Nanobody substitutions against a CopC family copper resistance protein

The target is a copper resistance CopC family protein from a candidate division NC10 bacterium, and the sequence shown may be only one domain of it. CopC proteins are known as copper-binding proteins.

Target sequence: MSPRALRLALAVAAGIIWACETGIPPAQGHAIILESEPRQDATVATPKRLVLRFNSRLEKPLCSVQLVGGPRQRPVALLRPEADAAPDTLAYPLPPLEPGSYKVRWKVMAADGHVTEGAVPFTVTGAAPAQK

The site is built mainly from strand residues, Ser64 to Gln66, Arg105 to Met109 and Gly113 to Val115, with Pro61 and Leu62 in a helix and Glu59, Cys63, Ala111 and Asp112 in loops. It offers greasy patches (Leu62, Met109, Val115), charges of both signs (Glu59, Arg105, Lys107) and exposed backbone. The binder is a nanobody, numbered sequentially along its chain.

Starting nanobody: QVQLQESGGGLVQAGGSLRLSCAASGNLNRSNVMGWYRQAPGKEREFVASITRGGKTFYADSVKGRFTISRDNAKNTVYLQMNSLKPEDTAVYYCAVIDMSPGDRFSDDDYWGQGTQVTVSS

Predicted starting complex, target first:
Amino acid sequence: MSPRALRLALAVAAGIIWACETGIPPAQGHAIILESEPRQDATVATPKRLVLRFNSRLEKPLCSVQLVGGPRQRPVALLRPEADAAPDTLAYPLPPLEPGSYKVRWKVMAADGHVTEGAVPFTVTGAAPAQK
Amino acid sequence: QVQLQESGGGLVQAGGSLRLSCAASGNLNRSNVMGWYRQAPGKEREFVASITRGGKTFYADSVKGRFTISRDNAKNTVYLQMNSLKPEDTAVYYCAVIDMSPGDRFSDDDYWGQGTQVTVSS
């Protein structure tokens, strides 16, 4: 377990909150997650794609993403990443997901060679949670 | 399990050169990055250089043009050629192997060597 790498990602992420829509990220060289689909802590019914957008161009062949979750908290096999996603974006089609809690774990290399890692939690339900 | 052994540190005059080596034992996955970090007394560990299995290289701005990283995939060994050394390059240099494995082999742990001292005298 590498708590140093996680702490570096968390410290940089704090700076990005102020710049999420319009600004240039304050951290140099470190990839910071800007947006995700599903969004962090979201509850969604039938997510079709996993999308992670970062503040910088990625070395995509060196990036890795793991999805873990469901009622048994197991890894979910991700399909091949979408090759035509933007240079700062990793995108995967999702298989059907069972209802439950999920966590995306990511470890990415920015174009300048820095490696960062983090997680995006979300929840899947069989029906839209707010519509009943 | 991966184990790392650095060698090649030492004392050198400013303007001189050193070559660091780091051999990795054990099985490296296909998606690894080998690199060098350094830590001077009283400072945080900082990135120096890294190299992918395919040979793509990355350098900190402070060492570009002076340091060259290379690797021998058959020996699982990474090298750092350090030229035009400055007193500011004085630090303990650590070899690292960063596991970038996808999917169900995702690992939280990086592998680090024990470090080798580089001292550059003026």

In the starting model, CDR2 residue Phe58 covers target Glu59, Met109 and Ala111 to Gly113, while CDR3 residues Met100 and Phe106 lie along the strands. Binder Lys56, Asp108 and Asp110 form salt bridges with target Glu59, Arg105 and Lys107. Structures and binding effects here are all computational inferences; none is an observation.

1. The baseline is the starting nanobody. Its CDR3 residue Arg105 has no steady contact with the target. What does p.Arg105Gly do? Prediction: the variant is computed to be neutral, so the baseline stays. Gly105 also makes no steady contact, but the pose shifts and binder Asp108 loses its salt bridge with target Arg105. Removing a side chain that touches nothing probably costs little directly, and the lost salt bridge seems not to be decisive.

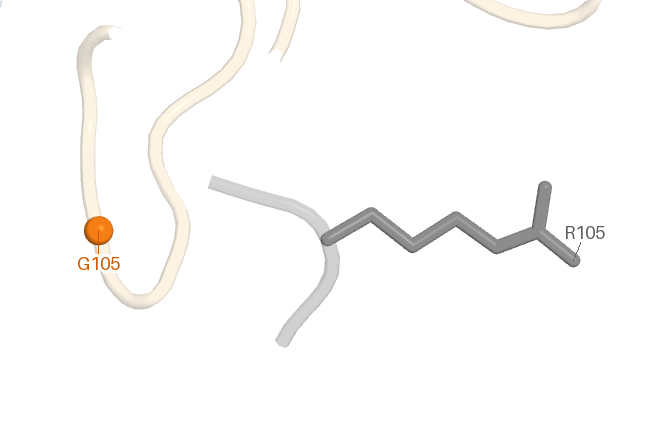
Close-up of p.Arg105Gly, old side chain gray and new one orange, with no target residue (blue) close enough to be drawn. Dashes in these pictures mark polar contacts in a single prediction; the text counts only contacts that most of the models share.

2. Binder Phe106, in CDR3, packs against target Ser64, Gln66, Arg105, Trp106 and Lys107. Can a smaller, non-aromatic side chain replace it, as in p.Phe106Leu? Prediction: the variant scores about level with the baseline, which is kept. The model does not settle on a placement for Leu106, so its contacts cannot be read. Leucine is still hydrophobic, which may be enough here.

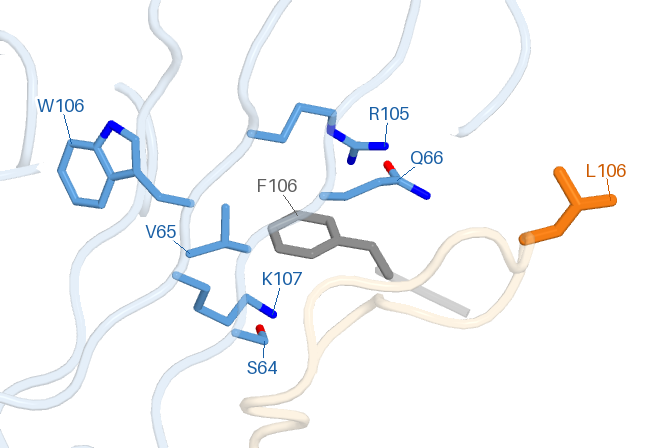
Close-up of p.Phe106Leu beside target residues Ser64, Val65, Gln66, Arg105, Trp106 and Lys107.

3. In CDR3, binder Asp108 forms a salt bridge with target Arg105, and its neighbor Asp109 has no steady contact. What follows from p.Asp108Ser/p.Asp109Tyr? Prediction: there is no real change by the score, and the baseline stands. Ser108 only grazes target Lys107 and Glu117, and Tyr109 only grazes Lys107. The salt bridge is gone at no visible cost, perhaps because charged groups give up water to pair; with two substitutions together, however, one effect could mask another.

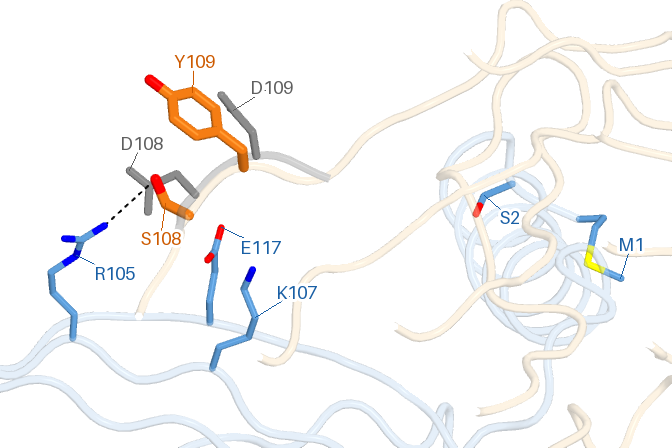
Close-up of p.Asp108Ser/p.Asp109Tyr with target residues Met1, Ser2, Arg105, Lys107 and Glu117.

4. Binder Asp99, in CDR3, makes a hydrogen bond to target Lys107 through its own backbone. What happens when the side chain's charge is reversed by p.Asp99Arg? Prediction: the variant is superior by the score and becomes the new baseline. Arg99 keeps the same backbone hydrogen bond, and no new contact appears. The contacts therefore do not explain the gain, which is surprising beside a positively charged lysine.

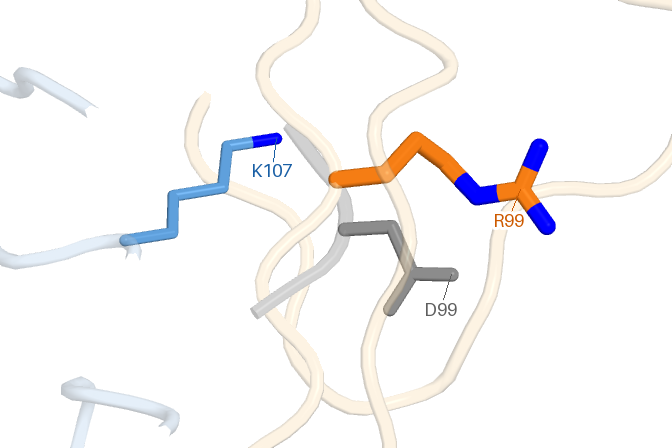
Close-up of p.Asp99Arg with target residue Lys107.

5. With Arg99 in place, binder Arg105 still has no steady contact with the target. Does p.Arg105Thr, a shorter and uncharged choice, matter? Prediction: binding is expected to stay about the same, and the baseline is unchanged. Thr105 makes no steady contact either. As with glycine here, the likely reason is that this side chain takes little part in the interface.

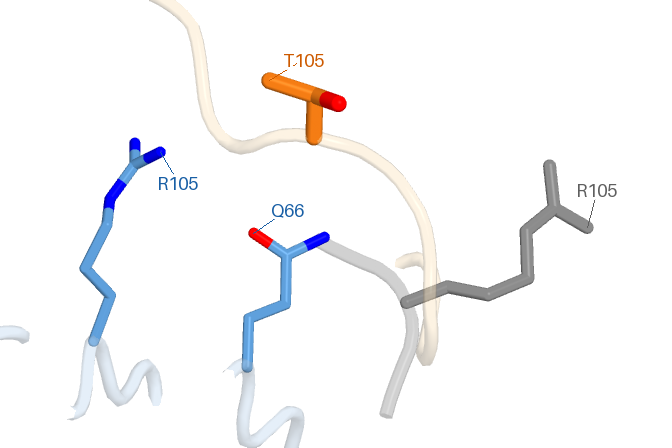
Close-up of p.Arg105Thr with target residues Gln66 and Arg105.

6. Binder Ser107, in CDR3, now has only a marginal contact with target Lys107. Is its hydroxyl needed, or does p.Ser107Ala do as well? Prediction: the variant is computed to be equivalent, and the baseline remains. Ala107 has no steady contact. The hydroxyl was doing little at the interface, so its loss probably matters little.

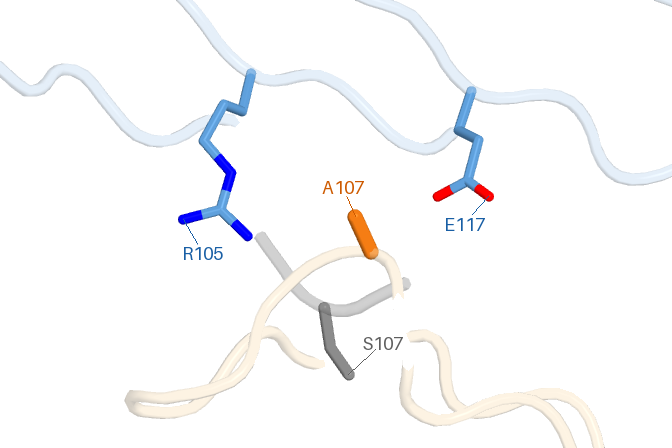
Close-up of p.Ser107Ala with target residues Arg105 and Glu117.

7. Two acidic residues could face target Lys107 together. Binder Arg99 holds that lysine by a backbone hydrogen bond, and Ser107 brushes against it. How does p.Arg99Asp/p.Ser107Asp fare? Prediction: the variant is inferior by the score, and the baseline is retained. Neither aspartate has a reliable modelled placement, so the contacts give no cause. Returning position 99 to aspartate fits the earlier preference for arginine, but Asp107 may share the blame.

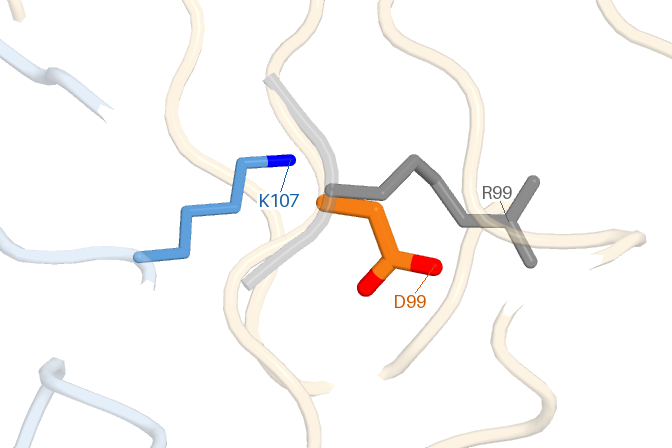
Close-up of the p.Arg99Asp part of the variant with target residue Lys107.

8. Binder Phe58, in CDR2, packs on target Glu59, Met109, Ala111, Asp112 and Gly113. What does a larger aromatic ring bring in p.Phe58Trp? Prediction: the modelled interface improves, and this variant is the new baseline. Trp58 hydrogen-bonds to Glu59 and to the backbone of Ala111, and its packing now takes in Leu62. The pose shifts too: binder Pro102 gains contact with Ser64, while Phe106 loses Gln66. Tryptophan's ring is both greasy and able to hydrogen-bond, which probably suits this mixed surface.

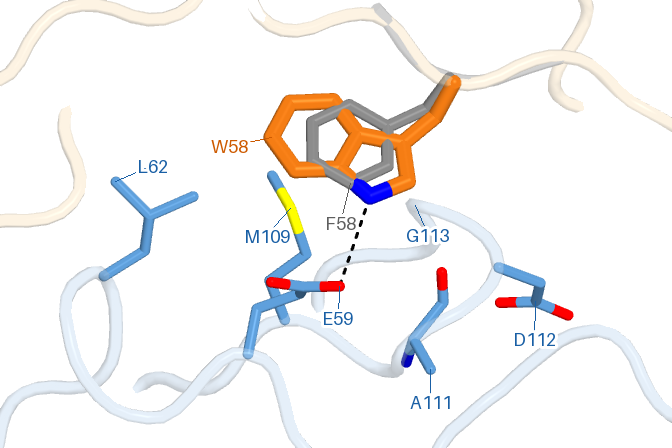
Close-up of p.Phe58Trp with target residues Glu59, Leu62, Met109, Ala111, Asp112 and Gly113.

9. Binder Ser50, in CDR2, lightly touches target Gly113, and Ser101, in CDR3, lightly touches target Ser64. What is the joint effect of p.Ser50Asn/p.Ser101Gly? Prediction: the variant is computed to be far more favorable and becomes the baseline. The Asn50 side chain hydrogen-bonds to the backbone of Gly113. Gly101 makes backbone hydrogen bonds to Leu62 and Ser64, and binder Phe106 regains Gln66. Met100's backbone bond to Ser64 and Pro102's contact there are lost. A polar amide and a small, flexible glycine plausibly suit exposed backbone, but the two contributions are not separated.

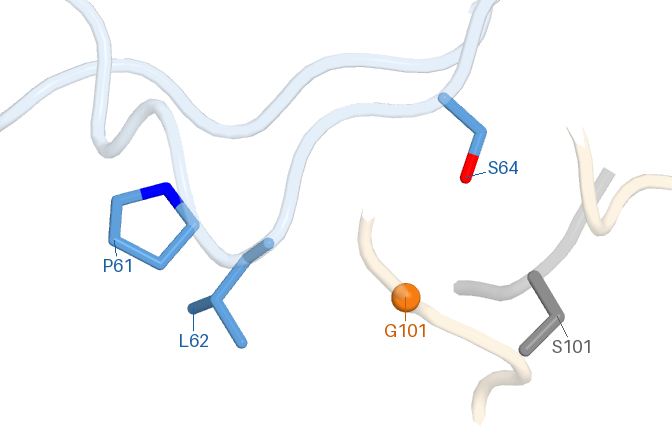
Close-up of the p.Ser101Gly part of the variant with target residues Pro61, Leu62 and Ser64.

10. Binder Gly101 now has backbone hydrogen bonds to target Leu62 and Ser64. Can a rigid residue take its place, as in p.Gly101Pro? Prediction: the variant is expected to bind more weakly, so the baseline holds. Pro101 keeps the bond to Ser64 but not the one to Leu62, and binder Met100 loses its packing on Met109. Proline's rigidity and added bulk are a likely cause.

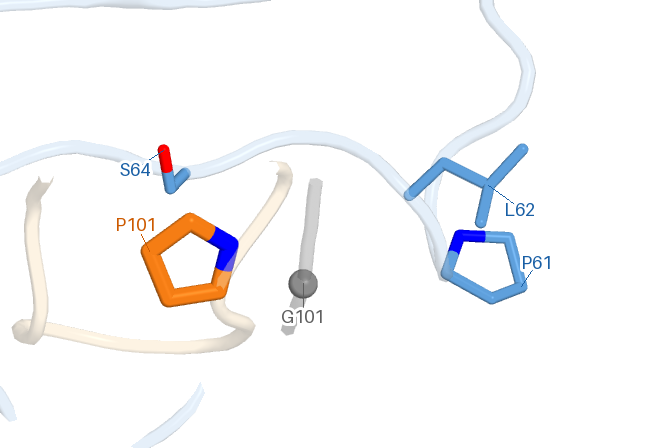
Close-up of p.Gly101Pro with target residues Pro61, Leu62 and Ser64.

11. Binder Thr52, in CDR2, packs on target Leu62. What if that side chain is trimmed by p.Thr52Ala? Prediction: the score barely distinguishes the two, and the baseline is kept. Ala52 has no steady contact, but binder Val33 now reaches Leu62. That replacement contact between hydrophobic residues may offset the loss.

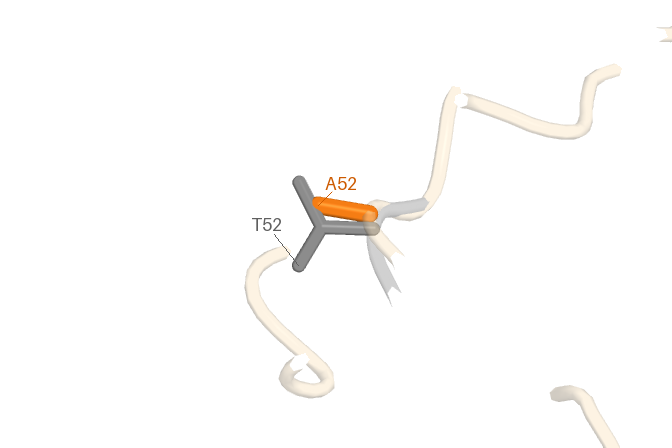
Close-up of p.Thr52Ala, with no target residue close enough to be drawn.

12. Binder Trp58 packs on target Glu59, Leu62, Met109, Asp112 and Gly113, with hydrogen bonds to Glu59 and the Ala111 backbone. Is an aromatic ring alone sufficient, as in p.Trp58Phe? Prediction: the variant is predicted to weaken binding, and the baseline stays. Phe58 still packs on Glu59, Met109, Ala111, Asp112 and Gly113, but both hydrogen bonds and the Leu62 contact are missing. Phenylalanine's smaller ring cannot form such side-chain hydrogen bonds, the probable reason.

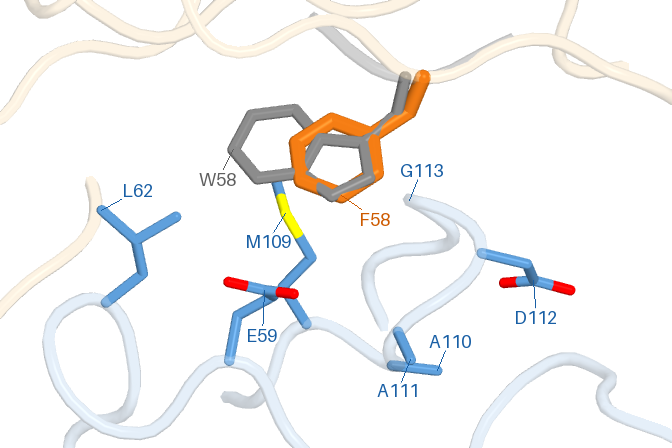
Close-up of p.Trp58Phe with target residues Glu59, Leu62, Met109, Ala110, Ala111, Asp112 and Gly113.

13. Binder Arg99 holds target Lys107 by its backbone. Is the positive charge itself required, or will p.Arg99Asn serve? Prediction: the variant is computed to be on a par with the baseline, which is not replaced. Asn99 keeps the backbone bond. Met100 gains a backbone bond to Ser64 but loses Met109, and Gly101 loses its bond to Leu62. A neutral polar side chain seems tolerated, and the lost contacts may be balanced by the gained one.

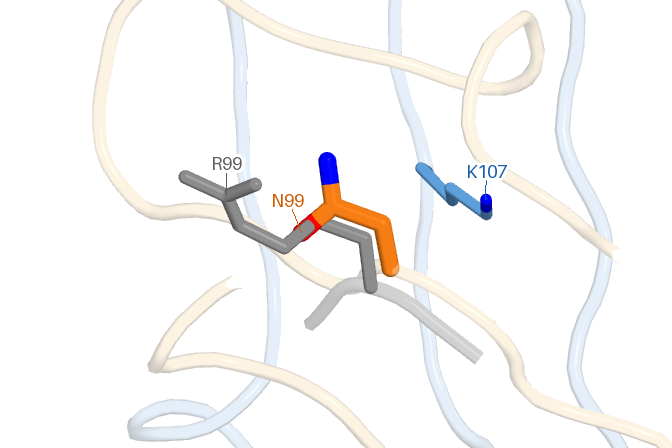
Close-up of p.Arg99Asn with target residue Lys107.

14. Binder Gly103, in CDR3, makes slight contact with target Ser64 and Val65. Does filling this space with an aromatic ring help, as in p.Gly103Phe? Prediction: no clear difference emerges, and the baseline stands. Phe103 packs broadly on Ser64, Val65, Gln66, Arg105 and Trp106. The pose shifts, however, costing Met100 its contact with Met109, Gly101 its bond to Leu62 and Phe106 its contact with Gln66. The new hydrophobic contact is probably offset by these losses.

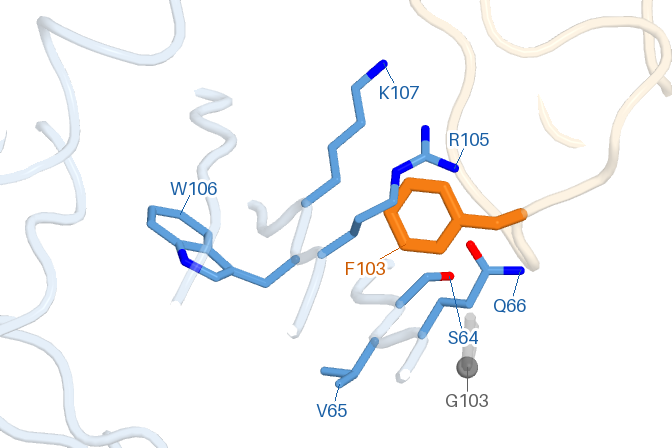
Close-up of p.Gly103Phe with target residues Ser64, Val65, Gln66, Arg105, Trp106 and Lys107.

15. Binder Trp58 combines packing with hydrogen bonds to target Glu59 and the Ala111 backbone. What remains if the ring is removed altogether by p.Trp58Leu? Prediction: the modelled interface deteriorates markedly, and the baseline is retained. Leu58 has no trustworthy placement, so individual contacts cannot be compared. Leucine is smaller, not aromatic and unable to hydrogen-bond through its side chain, which fits a larger loss than with phenylalanine.

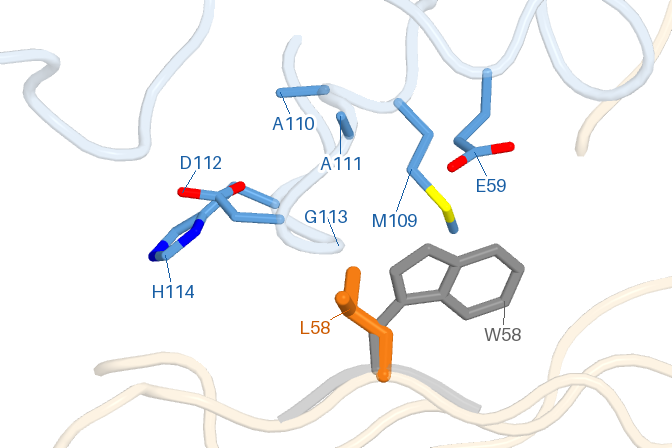
Close-up of p.Trp58Leu with target residues Glu59, Met109, Ala110, Ala111, Asp112, Gly113 and His114.

16. Binder Gly101 bonds through its backbone to target Leu62 and Ser64. Might a flexible hydrophobic side chain do better than proline there, as in p.Gly101Leu? Prediction: the variant is inferior by the score, and the baseline remains. Leu101 keeps only the Ser64 bond, and Met100 loses Met109. New contacts appear elsewhere: Pro102 with Pro61, Gly103 with the Cys63 backbone and Asp104 with Leu78. They do not compensate, perhaps because any side chain at 101 is unwelcome.

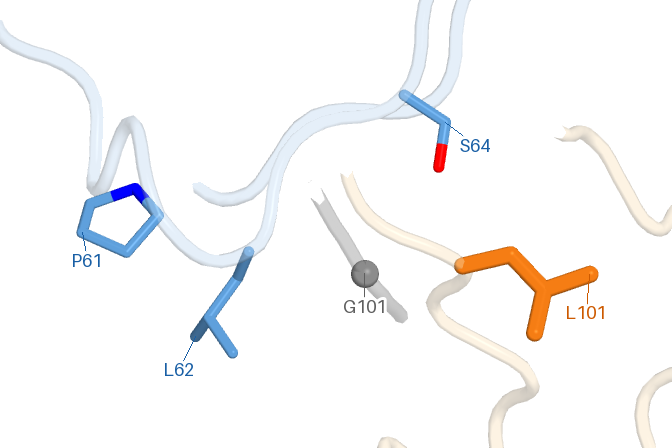
Close-up of p.Gly101Leu with target residues Pro61, Leu62 and Ser64.

17. Binder Ile98, in CDR3, lightly touches target Lys107 and Val115, while Phe106 packs on Ser64, Gln66, Arg105, Trp106 and Lys107. How does p.Ile98Tyr/p.Phe106Leu compare? Prediction: the variant is computed to be unfavorable, so the baseline is kept. Tyr98 packs on Val115, but Leu106 retains only Gln66, Arg105 and Trp106, and the pose shifts. The smaller Leu106 may contribute, yet the same substitution is neutral in the starting nanobody, so the cause stays open.

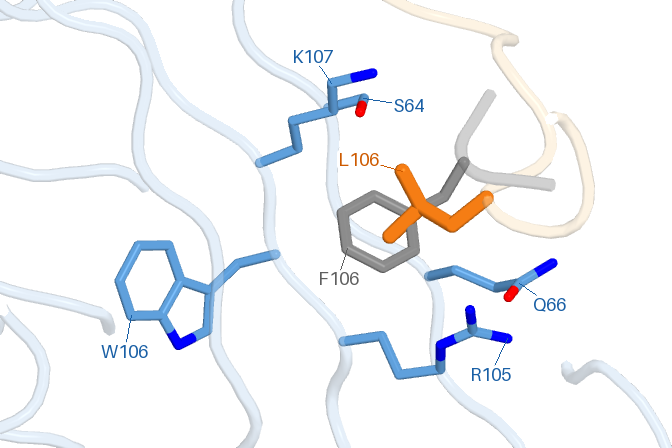
Close-up of the p.Phe106Leu part of the variant with target residues Ser64, Gln66, Arg105, Trp106 and Lys107.

18. Binder Arg99 has its backbone bond to target Lys107, and Asp104, in CDR3, barely meets Gln66. What does p.Arg99Tyr/p.Asp104Arg change? Prediction: the two designs are rated about equal, and the baseline is not displaced. Tyr99 keeps the backbone bond. Arg104 gains a backbone bond to Gln66 and packs on Lys107, but Gly101 loses its bond to Ser64 and Phe106 loses Trp106 and Lys107. Like charges near each other at Arg104 and Lys107 may also limit any gain.

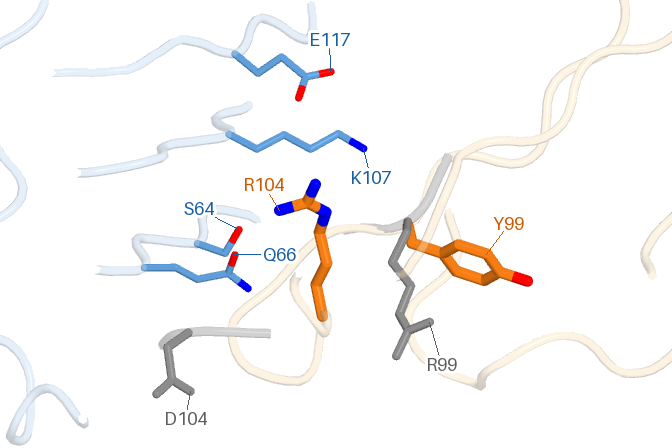
Close-up of p.Arg99Tyr/p.Asp104Arg with target residues Ser64, Gln66, Lys107 and Glu117.

The best design overall is therefore the baseline set by p.Ser50Asn/p.Ser101Gly, which also carries p.Asp99Arg and p.Phe58Trp. It is computed to be far superior to the starting nanobody, though its modelled interface is only moderately confident.

Final nanobody: QVQLQESGGGLVQAGGSLRLSCAASGNLNRSNVMGWYRQAPGKEREFVANITRGGKTWYADSVKGRFTISRDNAKNTVYLQMNSLKPEDTAVYYCAVIRMGPGDRFSDDDYWGQGTQVTVSS

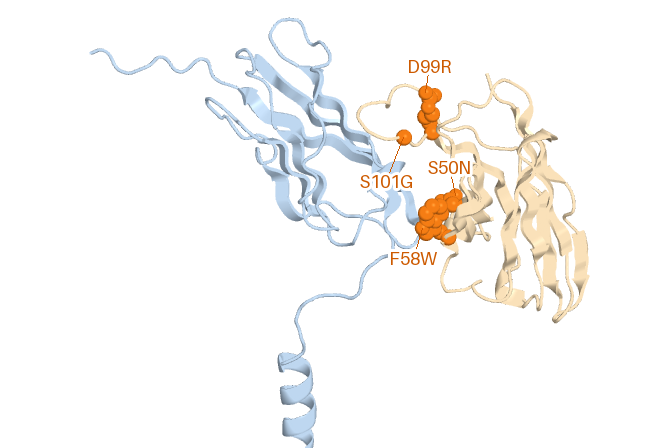
The whole final complex, target pale blue and binder pale orange, with the side chains that differ from the start as orange spheres.

What does this target want from a binder? The clearest preference is at binder position 58, facing target Glu59, Leu62, Met109 and Ala111 to Gly113. The predictions favor tryptophan, which packs and hydrogen-bonds; phenylalanine is worse and leucine far worse. At position 101, beside target Leu62 and Ser64, they favor glycine over proline or leucine. The lost Leu62 bond alone cannot be the explanation, since p.Arg99Asn loses it without penalty. Asparagine at 50, reaching the Gly113 backbone, looks promising, but it is tested only together with Gly101.

At position 99, arginine is better than aspartate in the starting nanobody. Asparagine alone is equivalent to arginine later, as is tyrosine when paired with Arg104, so the aim is to avoid aspartate rather than to insist on positive charge. Position 106 keeps its phenylalanine, although the evidence against leucine is mixed. Positions 105, 107 and 52 tolerate the small replacements tried, and the salt bridge from Asp108 appears dispensable in the starting nanobody. The salt bridges from Lys56 to Glu59 and from Asp110 to Lys107 persist in the final model, but neither residue is varied. Finally, added bulk is no guarantee: Phe103 gains many contacts, yet others are lost and the score does not move.